The target was a putative mannose-6-phosphate isomerase found in metagenomic sequences. Its site combined strands and loops, with aromatic and aliphatic side chains lying among polar and charged ones. The binder was an antibody Fv, and residues were numbered sequentially along VH, VL and the target.

Target sequence: MEKIERRWGYEEILVNNEEYCCKILRIEKGKGCSYHYHPVKKETWIPWGGSIRVNIKGSEFILTEPYTLNPSTPHTFYGLTEGAILEISTHHDDNDLVRLKEDVYE

Starting design: VH: QVQLKQSDAELVKPGASVKISCKASGYTSNSFNIHWVKQKPEQGLDWIGYILSSYGLVKYNEKFKDKVTLTADKSSSTASMHLNSLTSEDSAVYFCKRDDEENEYWGQGTTLTVSS VL: DILMTQSHKFMSTSVGDRVSITCKASQDVSYRLAWYQQKPGRSPKVLIYSASTRHTGVPDRFTGSGSGTDFTLTISNVQSEDLTDYFCQQVLDELVTFGVGTKLELK

In silico complex, binder last:
């Protein structure tokens, strides 16, 4: 299992092959990722502990049930508490990314 | 470190075609994304589209779909924008832009002048 | 398409003044709004994102405000290097759109 450090916490990559990917996103309280989208990747976010606020194309809510992000859907998350998201997706490529904004969280 | 260098200014006649290039330098990854933006004098900016080199995936703004073709050459880390059937309305400065996880990078711009 | 309108193409000011540049979206974009500065012959540079958050290294005399459809970039204590072009950009979805820009000039 691969661990990738991020400004907001870390990713635990359980699998990433040519067809599918599964990660646990471990999110620190008061931290979040950039507002971005993936032209190719389709992903489903499943709440996995704590309280995580998400923004999907301008709509903000607390993630309480599985939510599917189609390709090219801008999104971000923010830890209201320390928490996690289980991410099930198609293949993940770091370059499959369009950033719309920088991280703003301290 | 990461830099985008665009091809030189072009002066062309109506009806011709032109290629504007954008070469990325920096990391050795042959995977990249490049956006293109048009800026006409006193008319602001128009987003043209992007290309994702790893997948050959291209997305166009519908207003440019019949004017522009985006390509990429992974071996030279170069993205290219081809404009066809040029008219005076195509005279503009064209920028390429690249995103990574933390930054956005802009090319220096390429001035295209279409005159008879 | 989401139309971004900057009502003033030109604005005159003096060094040391306060000036406010406005931007209006044709539909609700929440706080998904950025402000760019562009100097002559240069590429655009982001100043503000998320409507009010300054990009790293941007002086605190630049302040962004607003949400939904009405947004303002305020420059307090205008400096000579601030006399240039400013664009708003909505980033709600994949089809980003820009305002036509406002040029800030010496009075």
């Amino acid at each position: 299992m691969e661990k990738i450090e991020r400004r907001w916490g870390y990713e635990e990559i359980l699998v990433n092959n040519e067809e599918y990917c599964c990660k646990i996103l471990r999110i620190e309280k008061g931290k979040g990722c950039s507002y971005h989208y993936h032209p190719v990747k389709k992903e489903t976010w499943i709440p996995w502990g704590g309280s995580i606020r998400v923004n999907i194309k301008g709509s903000e809510f607390i993630l309480t049930e599985p939510y599917t992000l189609n390709p090219s859907t801008p999104h971000t998350f923010y830890g209201l508490t320390e928490g996690a998201i289980l991410e099930i997706s198609t293949h993940h490529d770091d370059n499959d990314l369009v950033r719309l904004k920088e991280d703003v969280y301290e | 470190q990461v830099q985008l260098k665009q091809s030189d200014a072009e002066l062309v006649k109506p009806g011709a075609s032109v290629k504007i290039s954008c070469k990325a330098s920096g990391y050795t990854s042959n995977s990249f994304n490049i956006h293109w933006v048009k800026q006409k004098p006193e008319q602001g900016l128009d987003w043209i589209g992007y290309i994702l080199s790893s997948y050959g995936l291209v997305k166009y703004n519908e207003k440019f779909k019949d004017k522009v073709t985006l390509t990429a050459d992974k071996s030279s880390s170069t993205a290219s924008m081809h404009l066809n059937s040029l008219t005076s309305e195509d005279s503009a400065v064209y920028f390429c832009k690249r995103d990574d996880e933390e930054n956005e990078y802009w090319g220096q711009g390429t001035t295209l002048t279409v005159s008879s | 398409d989401i139309l971004m309108t900057q009502s003033h193409k030109f604005m005159s000011t003096s060094v040391g003044d306060r000036v406010s540049i406005t931007c209006k979206a044709s539909q609700d974009v929440s706080y998904r709004l950025a402000w760019y500065q562009q100097k002559p012959g240069r590429s655009p540079k982001v100043l503000i994102y998320s409507a009010s958050t300054r990009h790293t290294g941007v002086p605190d005399r630049f302040t962004g405000s607003g949400s939904g459809t009405d947004f303002t970039l305020t420059i307090s204590n205008v400096q000579s290097e601030d006399l240039t072009d400013y664009f708003c950009q909505q980033v709600l979805d994949e089809l980003v759109t820009f305002g036509v820009g406002t040029k800030l000039e010496l009075k």

The strands of the site carried Tyr35, Tyr37, Asn55 and the run from Val98 to Lys101, while the loops supplied Arg7, Pro39, Lys57, Asp93 and Asn95, among others. None of these antibodies was made or assayed; all structures and binding effects were computed.

The starting Fv served as the working design for the first step, VL Arg32Glu. The arginine, in CDR-L1, lay against target Tyr35 and hydrogen-bonded to target Asn55. Computed binding went down. The variant could not be placed reliably, but a shorter side chain of opposite charge probably could not stand in for the guanidinium group.

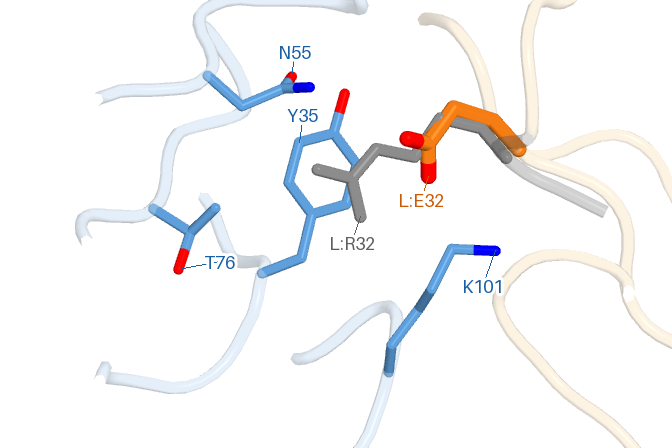
VL Arg32Glu overlaid on the earlier pose, with the old side chain in gray, the new one in orange, and target residues including Tyr35 and Asn55 in blue. Dashes in these pictures mark polar contacts in a single prediction; the text follows the consensus of the predictions, so the two can differ.

VL Arg32Gly removed the same side chain from Tyr35 and Asn55 of the target. This mutation was also disfavored by the calculation, and the binding geometry was again uncertain. Since glycine brought no negative charge, the two results suggested that losing the arginine was itself costly.

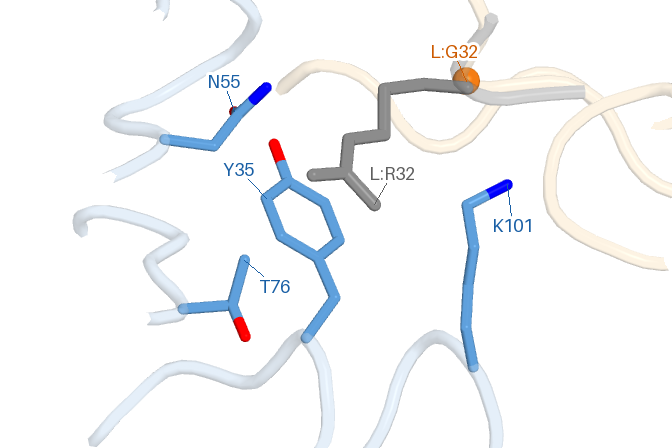
VL Arg32Gly overlaid on the earlier pose, near target Tyr35 and Asn55.

In CDR-H1, VH His35Trp enlarged a ring that rested on target Val98. The modelled interaction was about as strong as before, and histidine was kept. Tryptophan met the same valine, so its extra surface apparently found little to do.

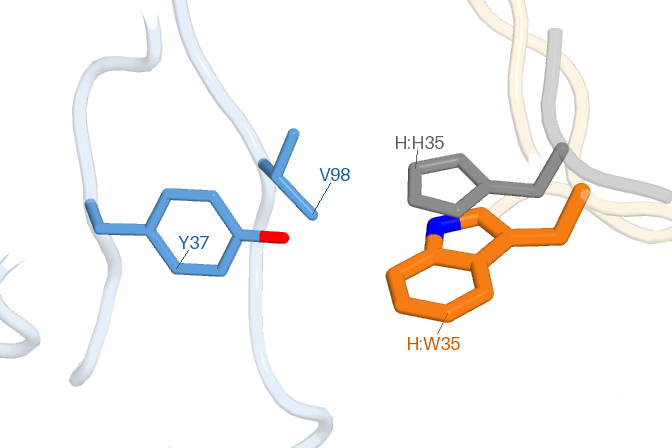
VH His35Trp with target Tyr37 and Val98.

VH Leu52Gln replaced a CDR-H2 leucine that sat against target Pro39. The variant was predicted to bind much more weakly. No dependable arrangement emerged, though an amide facing the nonpolar proline ring might have shed water without gaining a hydrogen bond in return.

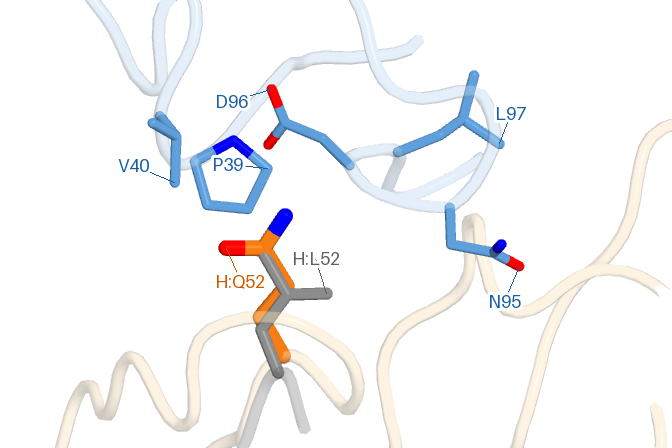
VH Leu52Gln overlaid on the earlier pose, near target Pro39, Asn95 and Leu97.

The next step, VL Ser30Asp, altered a CDR-L1 serine that only grazed target Gly58. It was expected to reduce affinity. The variant's position was uncertain, and so slight an original contact did not explain the loss.

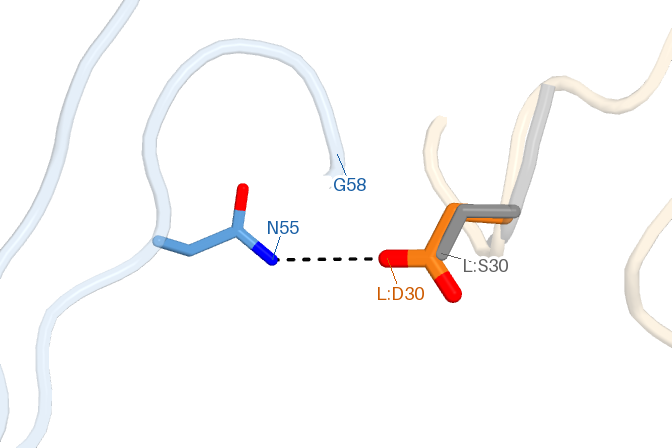
VL Ser30Asp with target Asn55 and Gly58.

VH Glu102Tyr replaced a CDR-H3 glutamate that lay along target Arg7 and formed a salt bridge with it. Computed binding went up, and the variant became the working design. The tyrosine had no consistent partner. Elsewhere, VH Ser54 gained packing and a hydrogen bond with target Asn95, VL Ser30 settled against target Gly58, and VH Glu101 lost its backbone hydrogen bond to target Arg99. The benefit may therefore have come from a shift in how the Fv was seated.

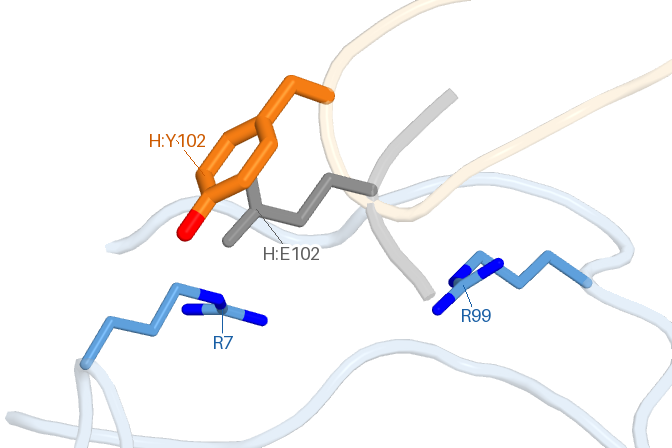
VH Glu102Tyr with target Arg7 and Arg99.

On this background, VH Leu52Ile moved the branch point of the side chain touching target Pro39. Predicted affinity hardly changed, and leucine stayed. Isoleucine preserved the nonpolar contact, which probably explained why it was tolerated. New contacts of VH Tyr102 with target Glu102 and of VL Thr53 with target Val104 brought no net advantage.

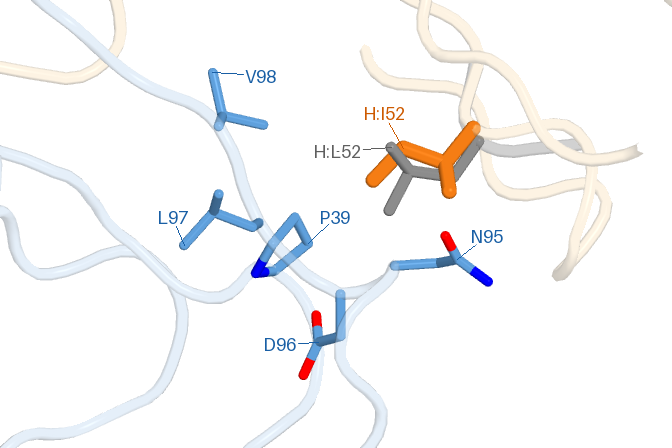
VH Leu52Ile with target Pro39, Leu97 and Val98.

One step combined VH Asn33Gln, VL Tyr31Asp and VL Arg32Tyr. The asparagine, in CDR-H1, hydrogen-bonded to the backbone of target Leu97, and the tyrosine to target Glu60. The arginine lay on target Tyr35 and by now formed a salt bridge with target Asp103. The modelled interaction got much weaker. With no trustworthy geometry, the cause could not be assigned, although the earlier results made loss of the arginine a reasonable suspect.

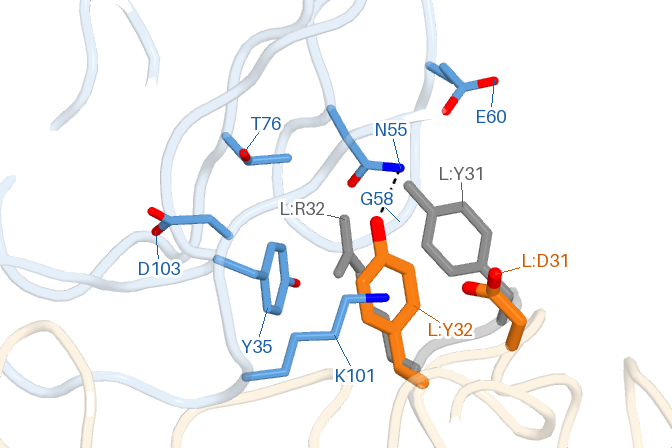
VL Arg32Tyr and Tyr31Asp with target Tyr35, Glu60 and Asp103.

VH Asn33Gln and VL Tyr31Asp, at the positions bonded to target Leu97 and Glu60, were then combined with VH Tyr55Leu. That CDR-H2 tyrosine hydrogen-bonded to target Asp93 and pressed against both it and target Asp96. The calculation favored the set, and all three mutations entered the working design. VH Gln33 kept the backbone bond, VH Leu55 kept the packing without the hydrogen bond, and VL Asp31 merely brushed target Asn55. Close contact was lost between VH Tyr50 and target Tyr37 and between VH Leu52 and target Pro39. These changes did not explain the gain, and no single mutation could be credited. The contrast with the preceding step lay in retaining VL Arg32, introducing VH Leu55, or both.

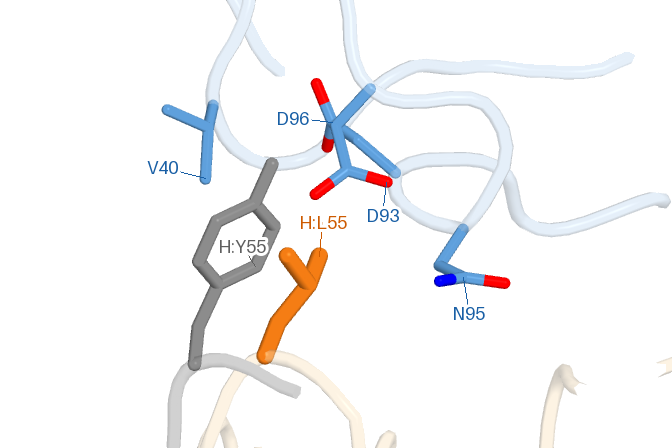
VH Tyr55Leu with target Asp93, Asn95 and Asp96.

VH Leu52Ile was tried again, now that the leucine only skimmed target Pro39 and Asn95. This variant was predicted to bind more tightly and was carried forward. Isoleucine lightly touched the same residues and also target Leu97 and Val98. Its shape may have suited the altered interface better, and the same mutation evidently had a different value on a different background.

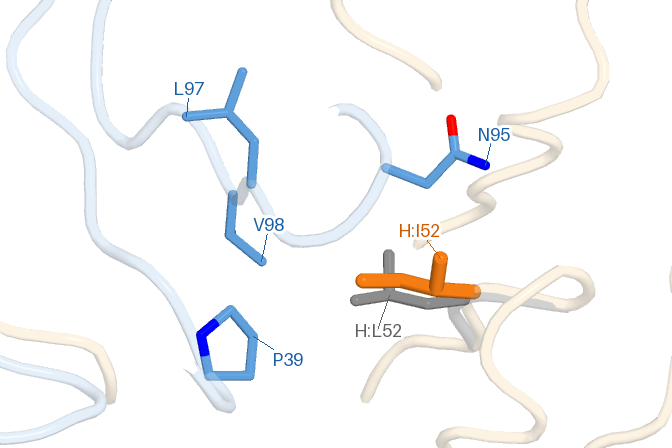
VH Leu52Ile with target Pro39, Asn95, Leu97 and Val98.

VH Ser31Gln, VH Ile52Glu and VL Val96Gln were introduced together. The serine rested on target Asn95, the isoleucine made the light contacts just described, and the valine, in CDR-L3, just reached target Leu100. Computed binding went down sharply. The complex was poorly defined, but placing polar groups opposite nonpolar target residues was a plausible cause, in keeping with the earlier glutamine at VH 52.

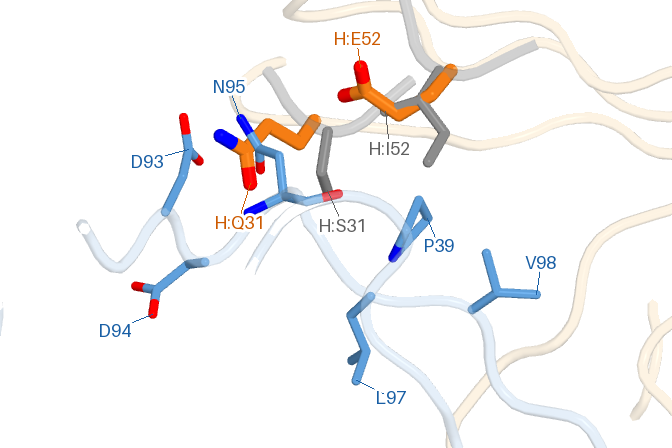
VH Ile52Glu and Ser31Gln overlaid on the earlier pose, near target Pro39, Asn95 and Leu97.

VH Tyr102Gln exchanged a ring that had by this stage come to lie against target Arg7. The calculation showed no clear preference, so tyrosine remained. Glutamine lay against the same arginine, suggesting that this contact did not require an aromatic group.

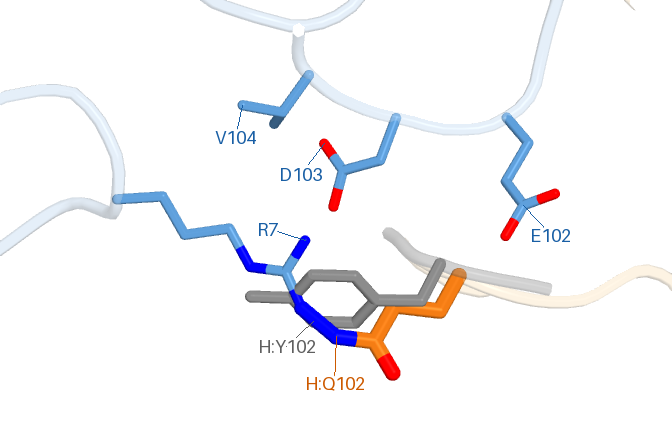
VH Tyr102Gln with target Arg7 and Glu102.

Another step joined VH Ile52Met, VH Asp100Gln and VL Arg32His. The isoleucine sat loosely by target Pro39 and nearby residues, the CDR-H3 aspartate grazed target Arg99, and the arginine covered target Tyr35. The combination was expected to reduce affinity and was set aside. VH Met52 packed against target Pro39, while VH Gln100 hydrogen-bonded to target Tyr37 and met target Val98 and Leu100. VL His32 touched target Tyr35 and Lys101, bonding to the lysine.

Around them, VH Tyr50 moved from target Val98 to Pro39, and VH Ser54 lost its hydrogen bond to target Asn95. VH Glu101 gained a backbone bond with target Arg99, but lost a salt bridge to target Arg7 and approached the like charge of target Glu102. Those costs may have outweighed the new contacts.

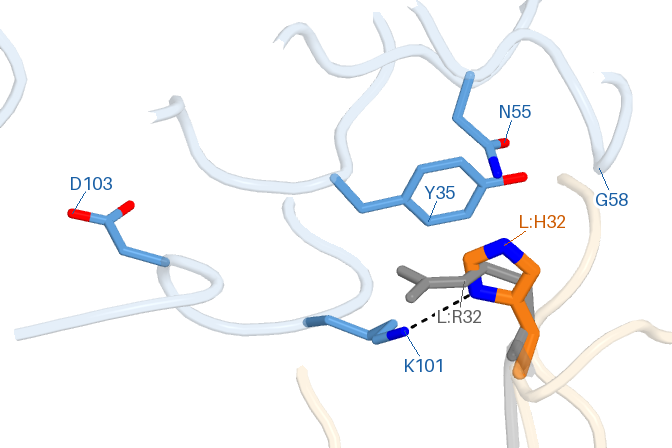
VL Arg32His with target Tyr35, Lys101 and Asp103.

VH Tyr102Glu restored the original residue in place of the ring beside target Arg7. Computed binding was essentially level, and the working design was unchanged. The glutamate only brushed target Glu102 and did not recover its salt bridge. The earlier advantage of tyrosine thus seemed to depend on its surroundings.

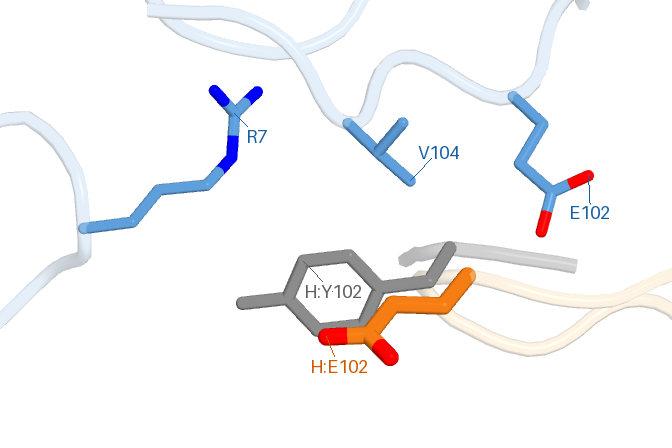
VH Tyr102Glu with target Arg7, Glu102 and Val104.

In CDR-H2, VH Tyr50Glu replaced a ring that leaned on target Val98. The mutation was strongly disfavored by the calculation. Glutamate hydrogen-bonded to target Tyr37, and VH Lys59 gained a bond to target Ser72. These probably could not repay the lost nonpolar contact and the cost of drawing a carboxylate out of water.

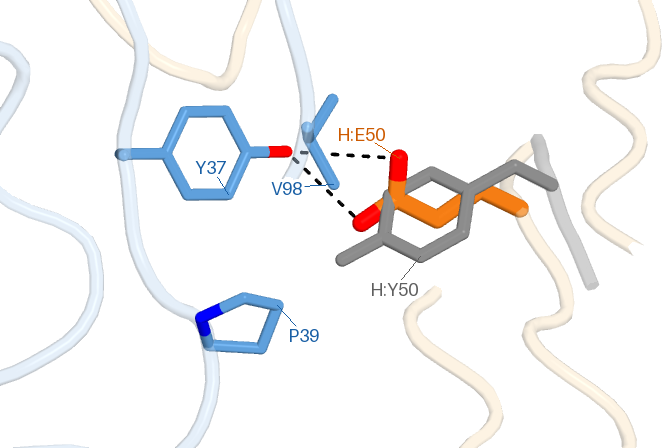
VH Tyr50Glu with target Tyr37, Pro39 and Val98.

VL Leu92Lys changed a CDR-L3 residue that hydrogen-bonded through its backbone to target Tyr35 and lay alongside target Lys57. The modelled interaction got weaker. Lysine kept both contacts and also reached target Gly58, but neighboring VL Asp93 lost its salt bridge to target Lys57. The added positive charge likely disturbed that ion pair.

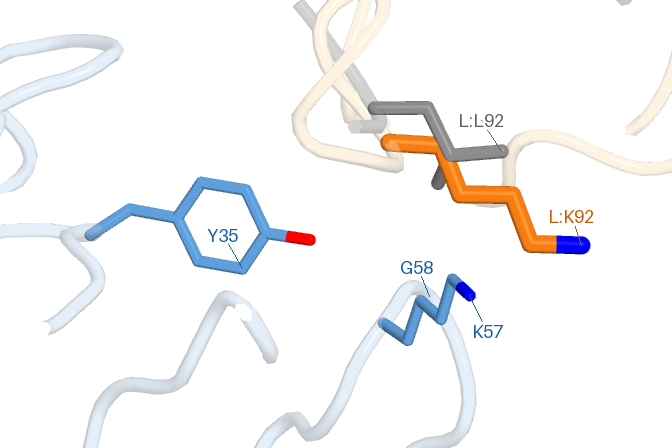
VL Leu92Lys with target Tyr35, Lys57 and Gly58.

VH Asp99Arg was combined with VL Ser50Asn and VL Glu94Asn. The CDR-H3 aspartate lightly touched target Arg99, the CDR-L2 serine had no regular partner, and the CDR-L3 glutamate rested against target Tyr37. The variant was predicted to bind far more weakly. It had no well-defined placement, and repulsion between the new arginine and target Arg99 was only one possible explanation.

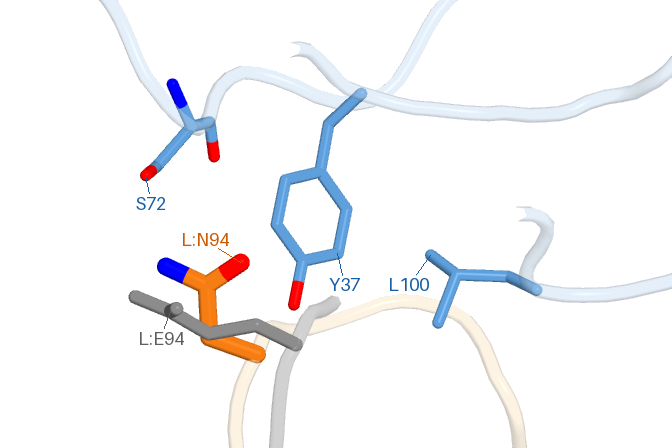
VL Glu94Asn overlaid on the earlier pose, near target Tyr37, Ser72 and Leu100.

The best design therefore carried VH Asn33Gln, Leu52Ile, Tyr55Leu and Glu102Tyr, together with VL Tyr31Asp. Its computed binding was far stronger than that of the starting Fv, and its interface was predicted with moderate confidence.

Final design: VH: QVQLKQSDAELVKPGASVKISCKASGYTSNSFQIHWVKQKPEQGLDWIGYIISSLGLVKYNEKFKDKVTLTADKSSSTASMHLNSLTSEDSAVYFCKRDDEYNEYWGQGTTLTVSS VL: DILMTQSHKFMSTSVGDRVSITCKASQDVSDRLAWYQQKPGRSPKVLIYSASTRHTGVPDRFTGSGSGTDFTLTISNVQSEDLTDYFCQQVLDELVTFGVGTKLELK

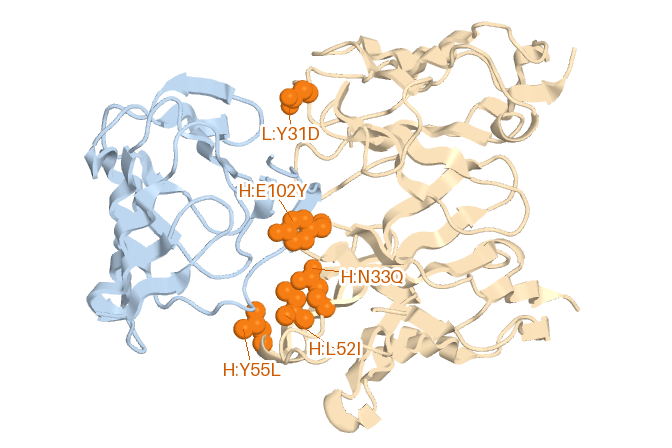
The whole final complex, with the target in pale blue, the binder in pale orange and the side chains that differ from the start as orange spheres.

In VH, the predictions favored a largely nonpolar CDR-H2: the ring of Tyr50 on target Val98, Leu57 on target Pro39, and a branched aliphatic residue at position 52, preferably isoleucine in the final setting. The target's loop from Asp93 to Leu97 was held by the small polar VH Ser31 and Ser54, an amide at VH 33 and VH Leu55, although the changes at 33 and 55 were favored only within a group. VH Glu101 paired with target Arg7, whereas VH 102 ultimately accepted tyrosine, glutamine or glutamate about equally.

In VL, the predictions favored keeping Arg32 against target Tyr35 and the uncharged Leu92 beside the salt bridge from VL Asp93 to target Lys57. VL Tyr49, Val91 and Glu94 added packing around target Lys101, Leu100 and Tyr37. The changes to avoid were replacement of VL Arg32, an acid at VH 50 or VL 30, a strongly polar residue at VH 52, and lysine at VL 92. In these models, extra hydrogen bonds were no assurance of tighter binding when they came at the expense of existing packing or charge pairing.